Biochemist: The target is a putative phage head-tail adaptor from Sphingobium, possibly just one domain of it. The site spans several strands, their neighboring loops and a short helix.

The target sequence is MAFQPLRAGDLRTRIRIEVEGRVSNGQGGWTTAWSPVAVIWAKKVPLRGDEITRDSIQRAVSVTRFVIRHRSDVTAKHRIVEVKQVGEAYEVIGGPWNIRRIDDPYGRRDRLELDCEWQAGLG

The starting binder, a nanobody, is QVQLQESGGGLVQAGGSLRLSCAGSGRTSSILLMAWFRQAPGKEREFVSSIYWDEGDKVYRDSVKGRFTIARDNAANAVYLQMNSLKPEDTAVYYCAALDSSSFKFYWGQGTQVTVSS

The predicted pose of the binder on its target:
């Protein structure tokens, strides 16, 4: 597959990028809290499987690619949830996914490819 | 393109052990993870174990947890599967696979036969 520009019409999945923080639990300890970094549009890309194993690989490995416009503030410490807008708020409809790999293919600063792993048990 | 070659299969009695090896060559710089799958006659190919190439995180199917151990050697572009306490149900052709992040596609080896006799 040759290089193709990332077109606006390809970005059909709304995602929230979140960062982990620690908040007091009021009892001398800490709990994890996830805070929004951004709500943006992404292309959600399933694993490519050519023949006999695509569906079983997708279920077993639980890896999804999100493609977004280039930005410098996304790291592997972030996670992704899929959201939909309801009124002026966002509701989570998918995820969470941990970011395992971030790549700027060809180094052109036009996109980021985020290879993400679904995590059992929304936190 | 990543090329993968498995070795180490064979015939073993129940309760025994085998160690599978998978050597990778070609374009290996964008591997996200490597994995073992297996396929028994008349059944779908099923996931066994995976290891993330950079972080080393491991995943196992439930039926092999505690018996199988996956390991990697990044310098050798190789992955291993130590299989202990083998059962007749583990009989299958075992396939090495690599998920290449550049193509977002799995590449497969040719497979190695493991036969566990009772």
């Amino acid at each position: 597959m040759a290089f193709q520009p990332l077109r606006a019409g390809d970005l059909r999945t709304r995602i929230r990028i979140e960062v982990e923080g620690r908040v007091s639990n009021g009892q001398g300890g800490w709990t994890t809290a996830w805070s929004p970094v951004a709500v943006i549009w992404a292309k959600k890309v399933p694993l490519r499987g050519d023949e006999i194993t695509r569906d079983s690989i997708q279920r077993a490995v639980s890896v999804t690619r999100f493609v977004i416009r280039h930005r410098s503030d996304v790291t592997a410490k972030h996670r992704i949830v899929e959201v939909k807008q309801v009124g002026e708020a966002y509701e989570v409809i998918g995820g969470p996914w941990n970011i395992r790999r971030i790549d700027d293919p060809y180094g052109r600063r036009d996109r980021l490819e985020l290879d993400c792993e679904w995590q059992a048990g929304l936190g | 393109q990543v090329q993968l070659q498995e070795s180490g299969g064979g015939l073993v009695q129940a309760g025994g052990s085998l160690r599978l090896s998978c050597a990778g060559s070609g374009r290996t710089s964008s591997i996200l993870l490597m994995a073992w799958f297996r396929q028994a006659p008349g059944k779908e190919r099923e996931f066994v174990s995976s290891i993330y190439w950079d972080e080393g995180d491991k995943v196992y199917r439930d039926s092999v947890k505690g018996r199988f151990t996956i390991a990697r050697d990044n310098a050798a572009n190789a992955v291993y599967l130590q299989m202990n306490s083998l059962k007749p149900e583990d009989t299958a052709v075992y396939y090495c696979a690599a998920l290449d992040s550049s193509s977002f596609k799995f590449y497969w080896g040719q497979g190695t036969q493991v036969t566990v006799s009772s």

How should I read the comparisons?

Structural biologist: Structures and outcomes alike are computed, with each effect drawn from comparing predicted interfaces rather than from measurement. Each variant is judged against the parent, the best design so far. Numbering runs sequentially along each chain, with no antibody scheme.

Biochemist: Do S29G, S30K and D57S together leave the binder's affinity intact?

Structural biologist: Yes, predicted affinity is about the same, and the parent stays. Binder positions 29 and 30, in CDR1, at most graze target Arg101. In CDR2, Ser57 gives up the salt bridge that Asp57 makes with target Arg100. The binder's Glu55 takes over that pairing and its Leu32 gains contact with target Asp115, which may compensate.

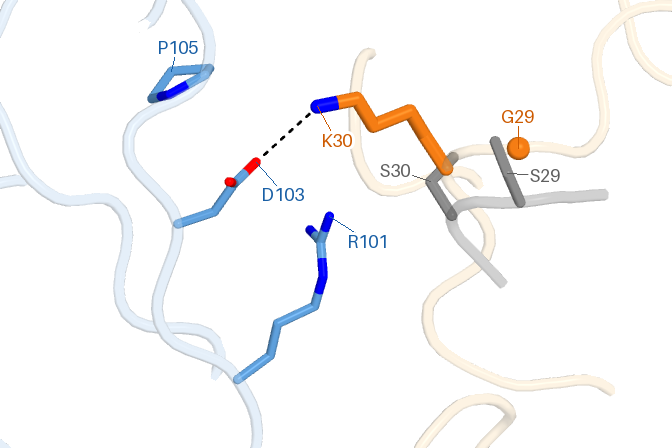
S30K and S29G near target Arg101, Asp103 and Pro105, with old side chains in gray, new ones in orange and target residues in blue. Each close-up shows one of several predicted models, with close polar atoms joined by dashes; the text goes by what most predictions agree on, which may be fewer bonds.

Biochemist: Suppose someone swaps in K105Q. Is that an upgrade for binding?

Structural biologist: No, the prediction is more of a wash, so it isn't kept. Binder Lys105, in CDR3, rests against target Arg48 and forms a salt bridge with target Asp50. Glutamine keeps only the Arg48 contact, suggesting that the charge pair adds little.

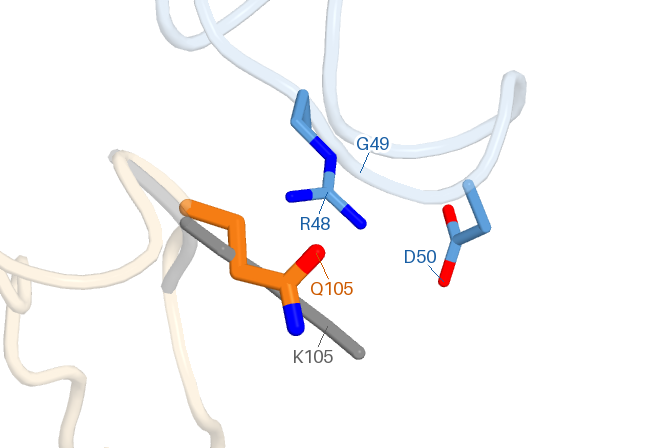
K105Q beside target Arg48, Gly49 and Asp50.

Biochemist: Does combining S102Y with F104I reduce affinity?

Structural biologist: Yes, predicted affinity decreases, and the variant has no reliable placement on the target. In the parent's CDR3, Ser102 only brushes target Arg65. Phe104, though, nestles among target Val45, Pro46, Leu47, Val63, Thr64, Arg65 and Asp115, its backbone hydrogen-bonded to that of target Arg48. Isoleucine may fill that pocket less well than a flat ring, but the bulkier Tyr102 could also be responsible.

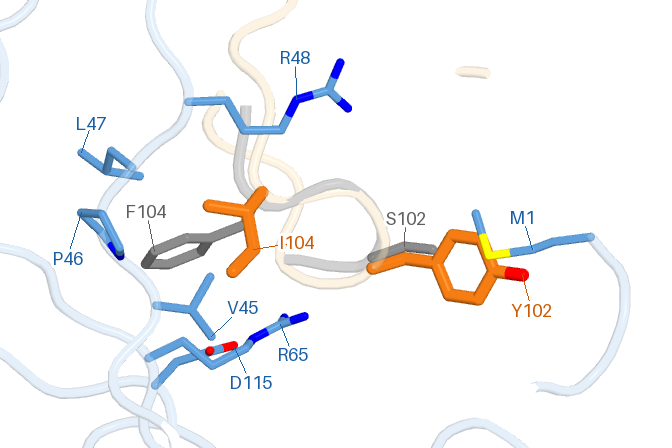
F104I and S102Y with target Val45, Pro46, Leu47, Arg48, Arg65 and Asp115.

Biochemist: How does binding shift, if at all, with L33A and S101F?

Structural biologist: It shifts downward in the prediction, and the binder's position becomes uncertain. The parent's Leu33, in CDR1, makes a hydrophobic contact with target Val61. Its Ser101, in CDR3, hydrogen-bonds to target Arg101 and, through its backbone, to target Arg65. Alanine may fall short of the valine, or phenylalanine may crowd the arginines; this pair can't tell us which.

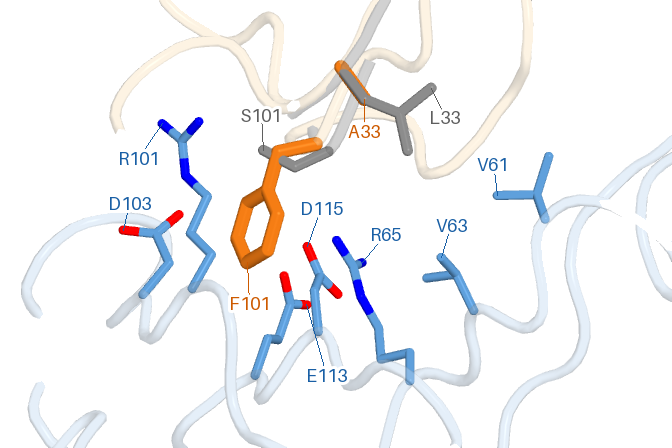
S101F and L33A laid onto the parent's pose, near target Val61, Arg65, Arg101 and Asp115.

Biochemist: How does a variant with E55R, S101G and S102A stack up against the parent?

Structural biologist: Behind it on predicted binding, without a trustworthy docked structure. Binder Glu55 and Ser102 only skim target Arg100 and Arg65, respectively. Ser101 is more involved, and glycine removes its hydroxyl and could loosen the loop. That makes it a suspect, though the mutations aren't separated.

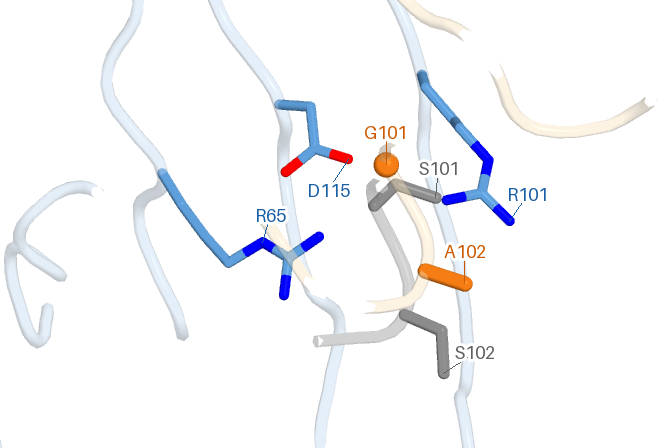
S101G and S102A near target Arg65, Arg101 and Asp115.

Biochemist: Does S101D alone make the binder bind better?

Structural biologist: No, it's predicted to bind worse, and the complex is again poorly defined. An acid might seem ideal beside target Arg65 and Arg101, but target Asp115 is also nearby. Together with the phenylalanine and glycine variants, this suggests the spot suits a small, neutral, polar side chain.

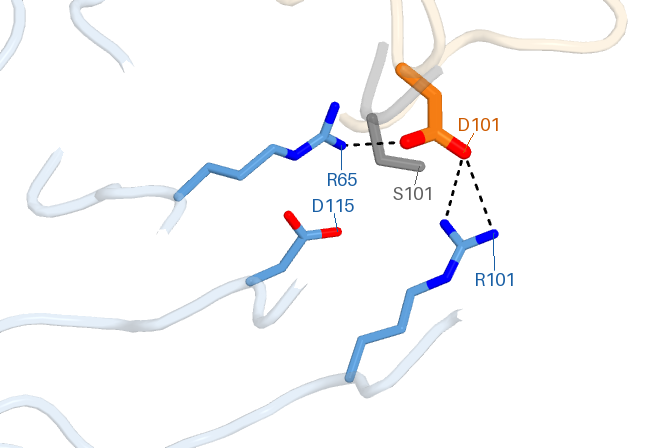
S101D among target Arg65, Arg101 and Asp115.

Biochemist: Does S29R leave affinity intact?

Structural biologist: Yes, computed affinity holds, and the parent is unchanged. Like serine, the binder's new arginine has only a glancing contact with target Arg101. Glycine was tolerated here too, so the position seems peripheral.

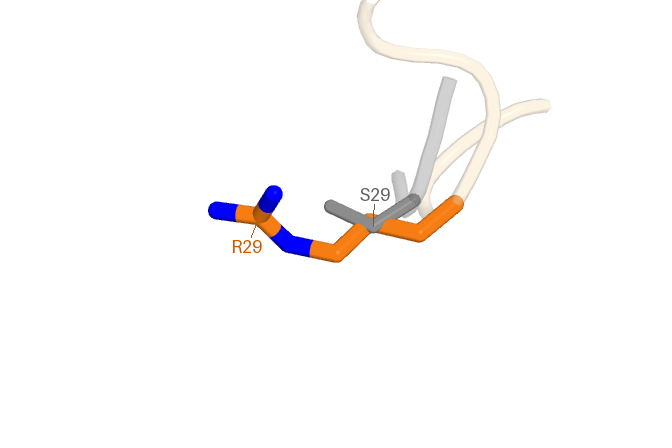
S29R, with no target residue close enough to be drawn.

Biochemist: Suppose F104W goes in. Would that be an upgrade?

Structural biologist: Yes, a predicted upgrade, and it becomes the parent. Binder Trp104 retains the contacts with target Leu47, Val63, Thr64, Arg65 and Asp115, plus the backbone bond to Arg48. Where phenylalanine simply lay against target Val45 and Pro46, tryptophan hydrogen-bonds to their backbone. The likely advantage is a broad ring that also carries a hydrogen-bond donor.

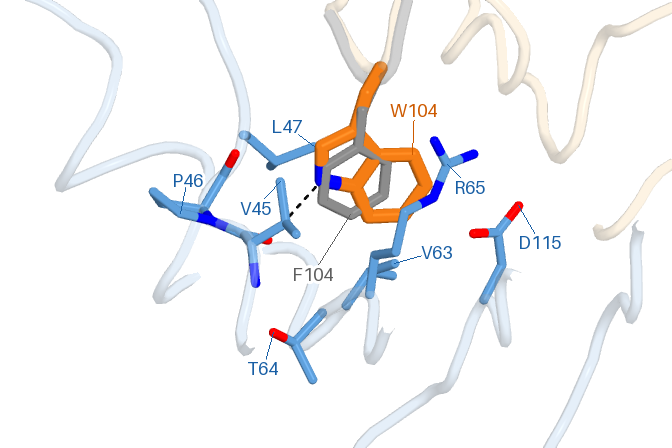
F104W surrounded by target Val45, Pro46, Leu47, Val63, Thr64, Arg65 and Asp115.

Biochemist: Do W104Y and K105Q together reduce affinity?

Structural biologist: Yes, modelled affinity falls, so the Trp104 parent stays. Binder Tyr104 keeps the backbone bond to target Arg48, but hydrogen-bonds to the backbone of target Arg65 instead of Val45 and Pro46, and loses contact with Val63, Thr64 and Asp115. Binder Ser101 also loses its hydrogen bond to target Arg101. Gln105 still lies against target Arg48 and was neutral earlier, so the smaller ring is the likelier cause.

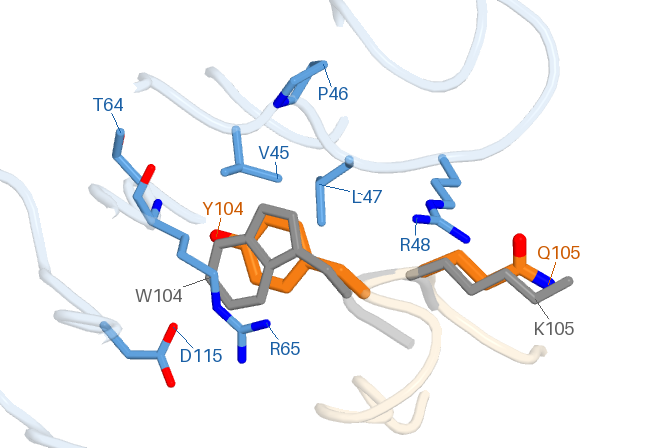
W104Y and K105Q with target Val45, Pro46, Leu47, Arg48, Thr64, Arg65 and Asp115.

Biochemist: How does binding shift with Y52W, W104Y and K105Q combined?

Structural biologist: Upward, by prediction, and all three mutations carry forward. This differs from the previous variant only by Y52W, so that mutation earns the credit. In CDR2, Tyr52 touches target Arg100 and Glu117; the larger Trp52 also reaches Val63, Asp115 and Cys116, plausibly covering the strands more fully. Binder positions 104 and 105 behave much as in that variant, though Tyr104 now touches target Val63. The hydrogen bond from binder Ser101 to target Arg101 is still absent, so it appears dispensable.

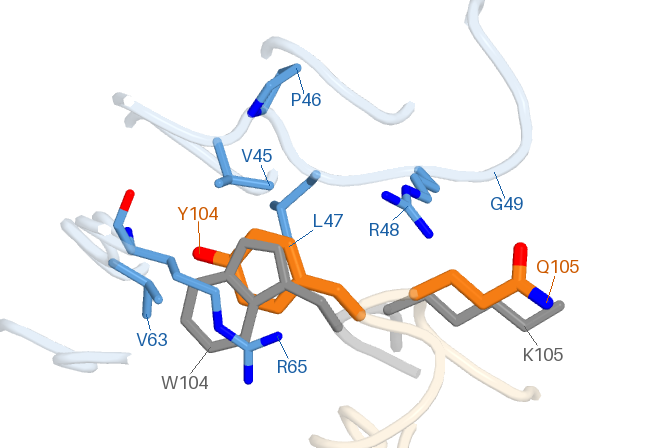
W104Y and K105Q with target Val45, Pro46, Leu47, Arg48, Gly49, Val63 and Arg65.

Biochemist: How does adding E55K and S102R stack up against this parent?

Structural biologist: Ahead of it on predicted binding, giving a new parent. Binder Glu55 was touching target Arg100, yet neither Lys55 nor Arg102 contacts the target consistently. Binder Phe47 and Trp52 even lose contact with target Val61 and Cys116, respectively. An unfavorable approach between binder Asp57 and target Glu117 does disappear, which may help, but the contacts don't clearly explain the gain or single out either mutation.

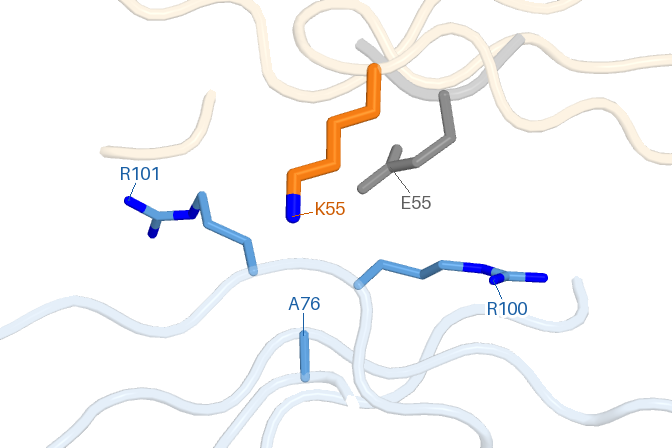
E55K near target Ala76, Arg100 and Arg101.

Biochemist: Do S50D and K55T make it bind better?

Structural biologist: No, predicted binding stays about the same, and neither is kept. In CDR2, Ser50 has no lasting target contact, whereas Asp50 brings a negative charge close to target Glu117. Binder Thr55 just grazes target Arg100. Any repulsion seems small or offset, and lysine at 55 doesn't look essential.

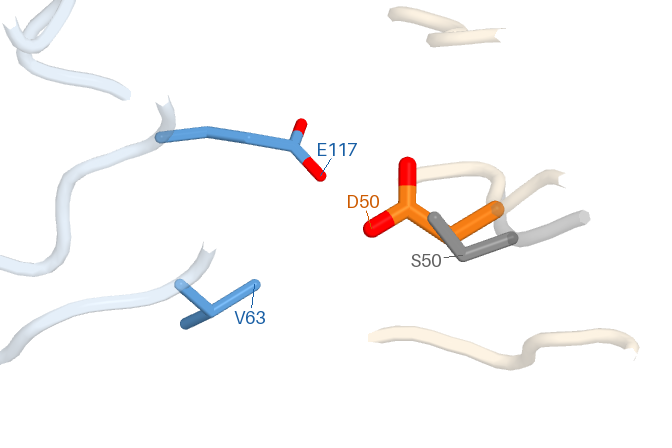
S50D near target Val63 and Glu117.

Biochemist: Do D57E, S103T and Y104E leave affinity intact?

Structural biologist: No, predicted affinity drops sharply, and no dependable binding arrangement emerges. In the parent, Asp57 forms a salt bridge with target Arg100, Ser103 lightly touches target Arg48, and Tyr104 fills the pocket. The first two mutations are conservative, so I suspect Glu104, which swaps a ring for a charge beside target Val45, Pro46 and Leu47. It isn't isolated here, however.

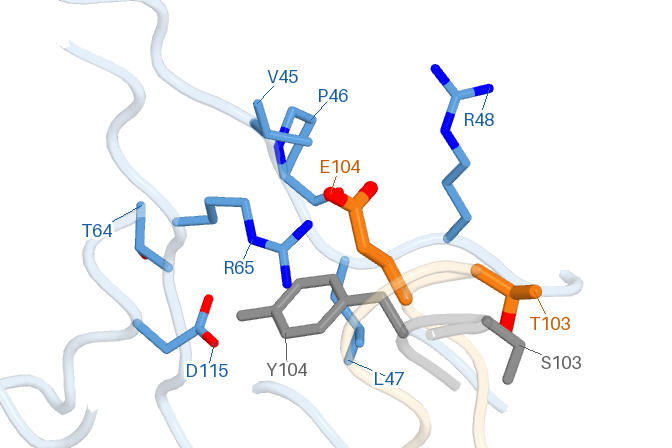
Y104E and S103T with target Val45, Pro46, Leu47, Arg48, Thr64, Arg65 and Asp115.

Biochemist: Suppose someone tries Y104N by itself. Is that an upgrade?

Structural biologist: No, a large predicted downgrade, leaving the binder's placement unresolved. Asparagine can hydrogen-bond, but it lacks the broad face that tyrosine presents to target Val45, Pro46, Leu47 and Arg65. Polar groups alone apparently can't replace the ring.

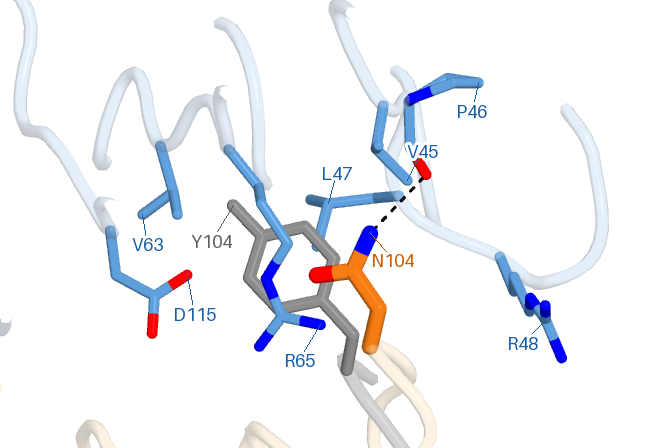
Y104N among target Val45, Pro46, Leu47, Arg48, Val63, Arg65 and Asp115.

Biochemist: Do W52N and Y104I reduce affinity?

Structural biologist: Yes, computed affinity falls steeply, with no convincing model of the complex. The parent's Trp52 covers target Val63, Arg100, Asp115 and Glu117, hydrogen-bonding to the last, while its Tyr104 occupies the pocket. Both rings go at once, so I can't divide the blame. Still, both variants carrying Ile104 fare worse, hinting that hydrophobicity alone isn't enough there.

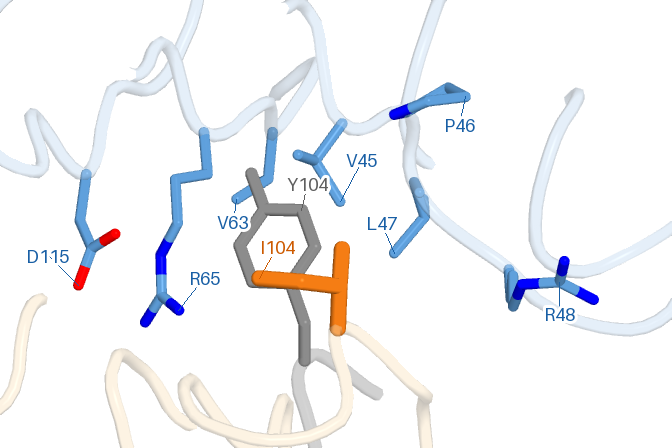
Y104I among target Val45, Pro46, Leu47, Arg48, Val63, Arg65 and Asp115.

Biochemist: Which design comes out best overall?

Structural biologist: The one carrying Y52W, E55K, S102R, F104Y and K105Q relative to the start. Its predicted binding is far better than the starting nanobody's, and its interface is modelled with confidence.

Its sequence is QVQLQESGGGLVQAGGSLRLSCAGSGRTSSILLMAWFRQAPGKEREFVSSIWWDKGDKVYRDSVKGRFTIARDNAANAVYLQMNSLKPEDTAVYYCAALDSRSYQFYWGQGTQVTVSS

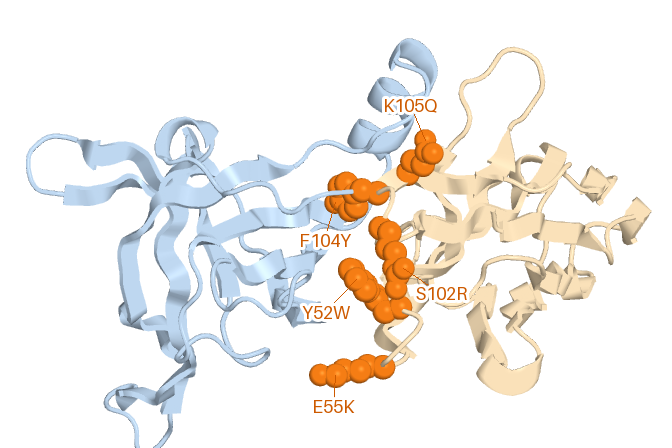
The final complex, with the target in pale blue, the binder in pale orange and side chains that differ from the start as orange spheres.

Biochemist: So what does this target want from a binder?

Structural biologist: The predictions favor two aromatic anchors. Binder position 104 needs a ring against target Val45, Pro46, Leu47 and Arg65, with its backbone paired to Arg48. Tryptophan looks best there, though it's untested alongside the second anchor, Trp52, which spreads across target Val63, Arg100, Asp115 and Glu117. Serine is favored at binder position 101, where the backbone bonds to target Arg65.

The binder's Phe37, Phe47, Phe106 and Trp108 cover the hydrophobic patch of target Ile57, Ala60 and Val61, but no variant probes them. Binder positions 29, 30, 55 and 105 appear tolerant, and the salt bridges seem replaceable. What the predictions discourage is a non-aromatic residue at 104, an acid at 101 and, less certainly, phenylalanine or glycine at 101 or a small side chain at 52.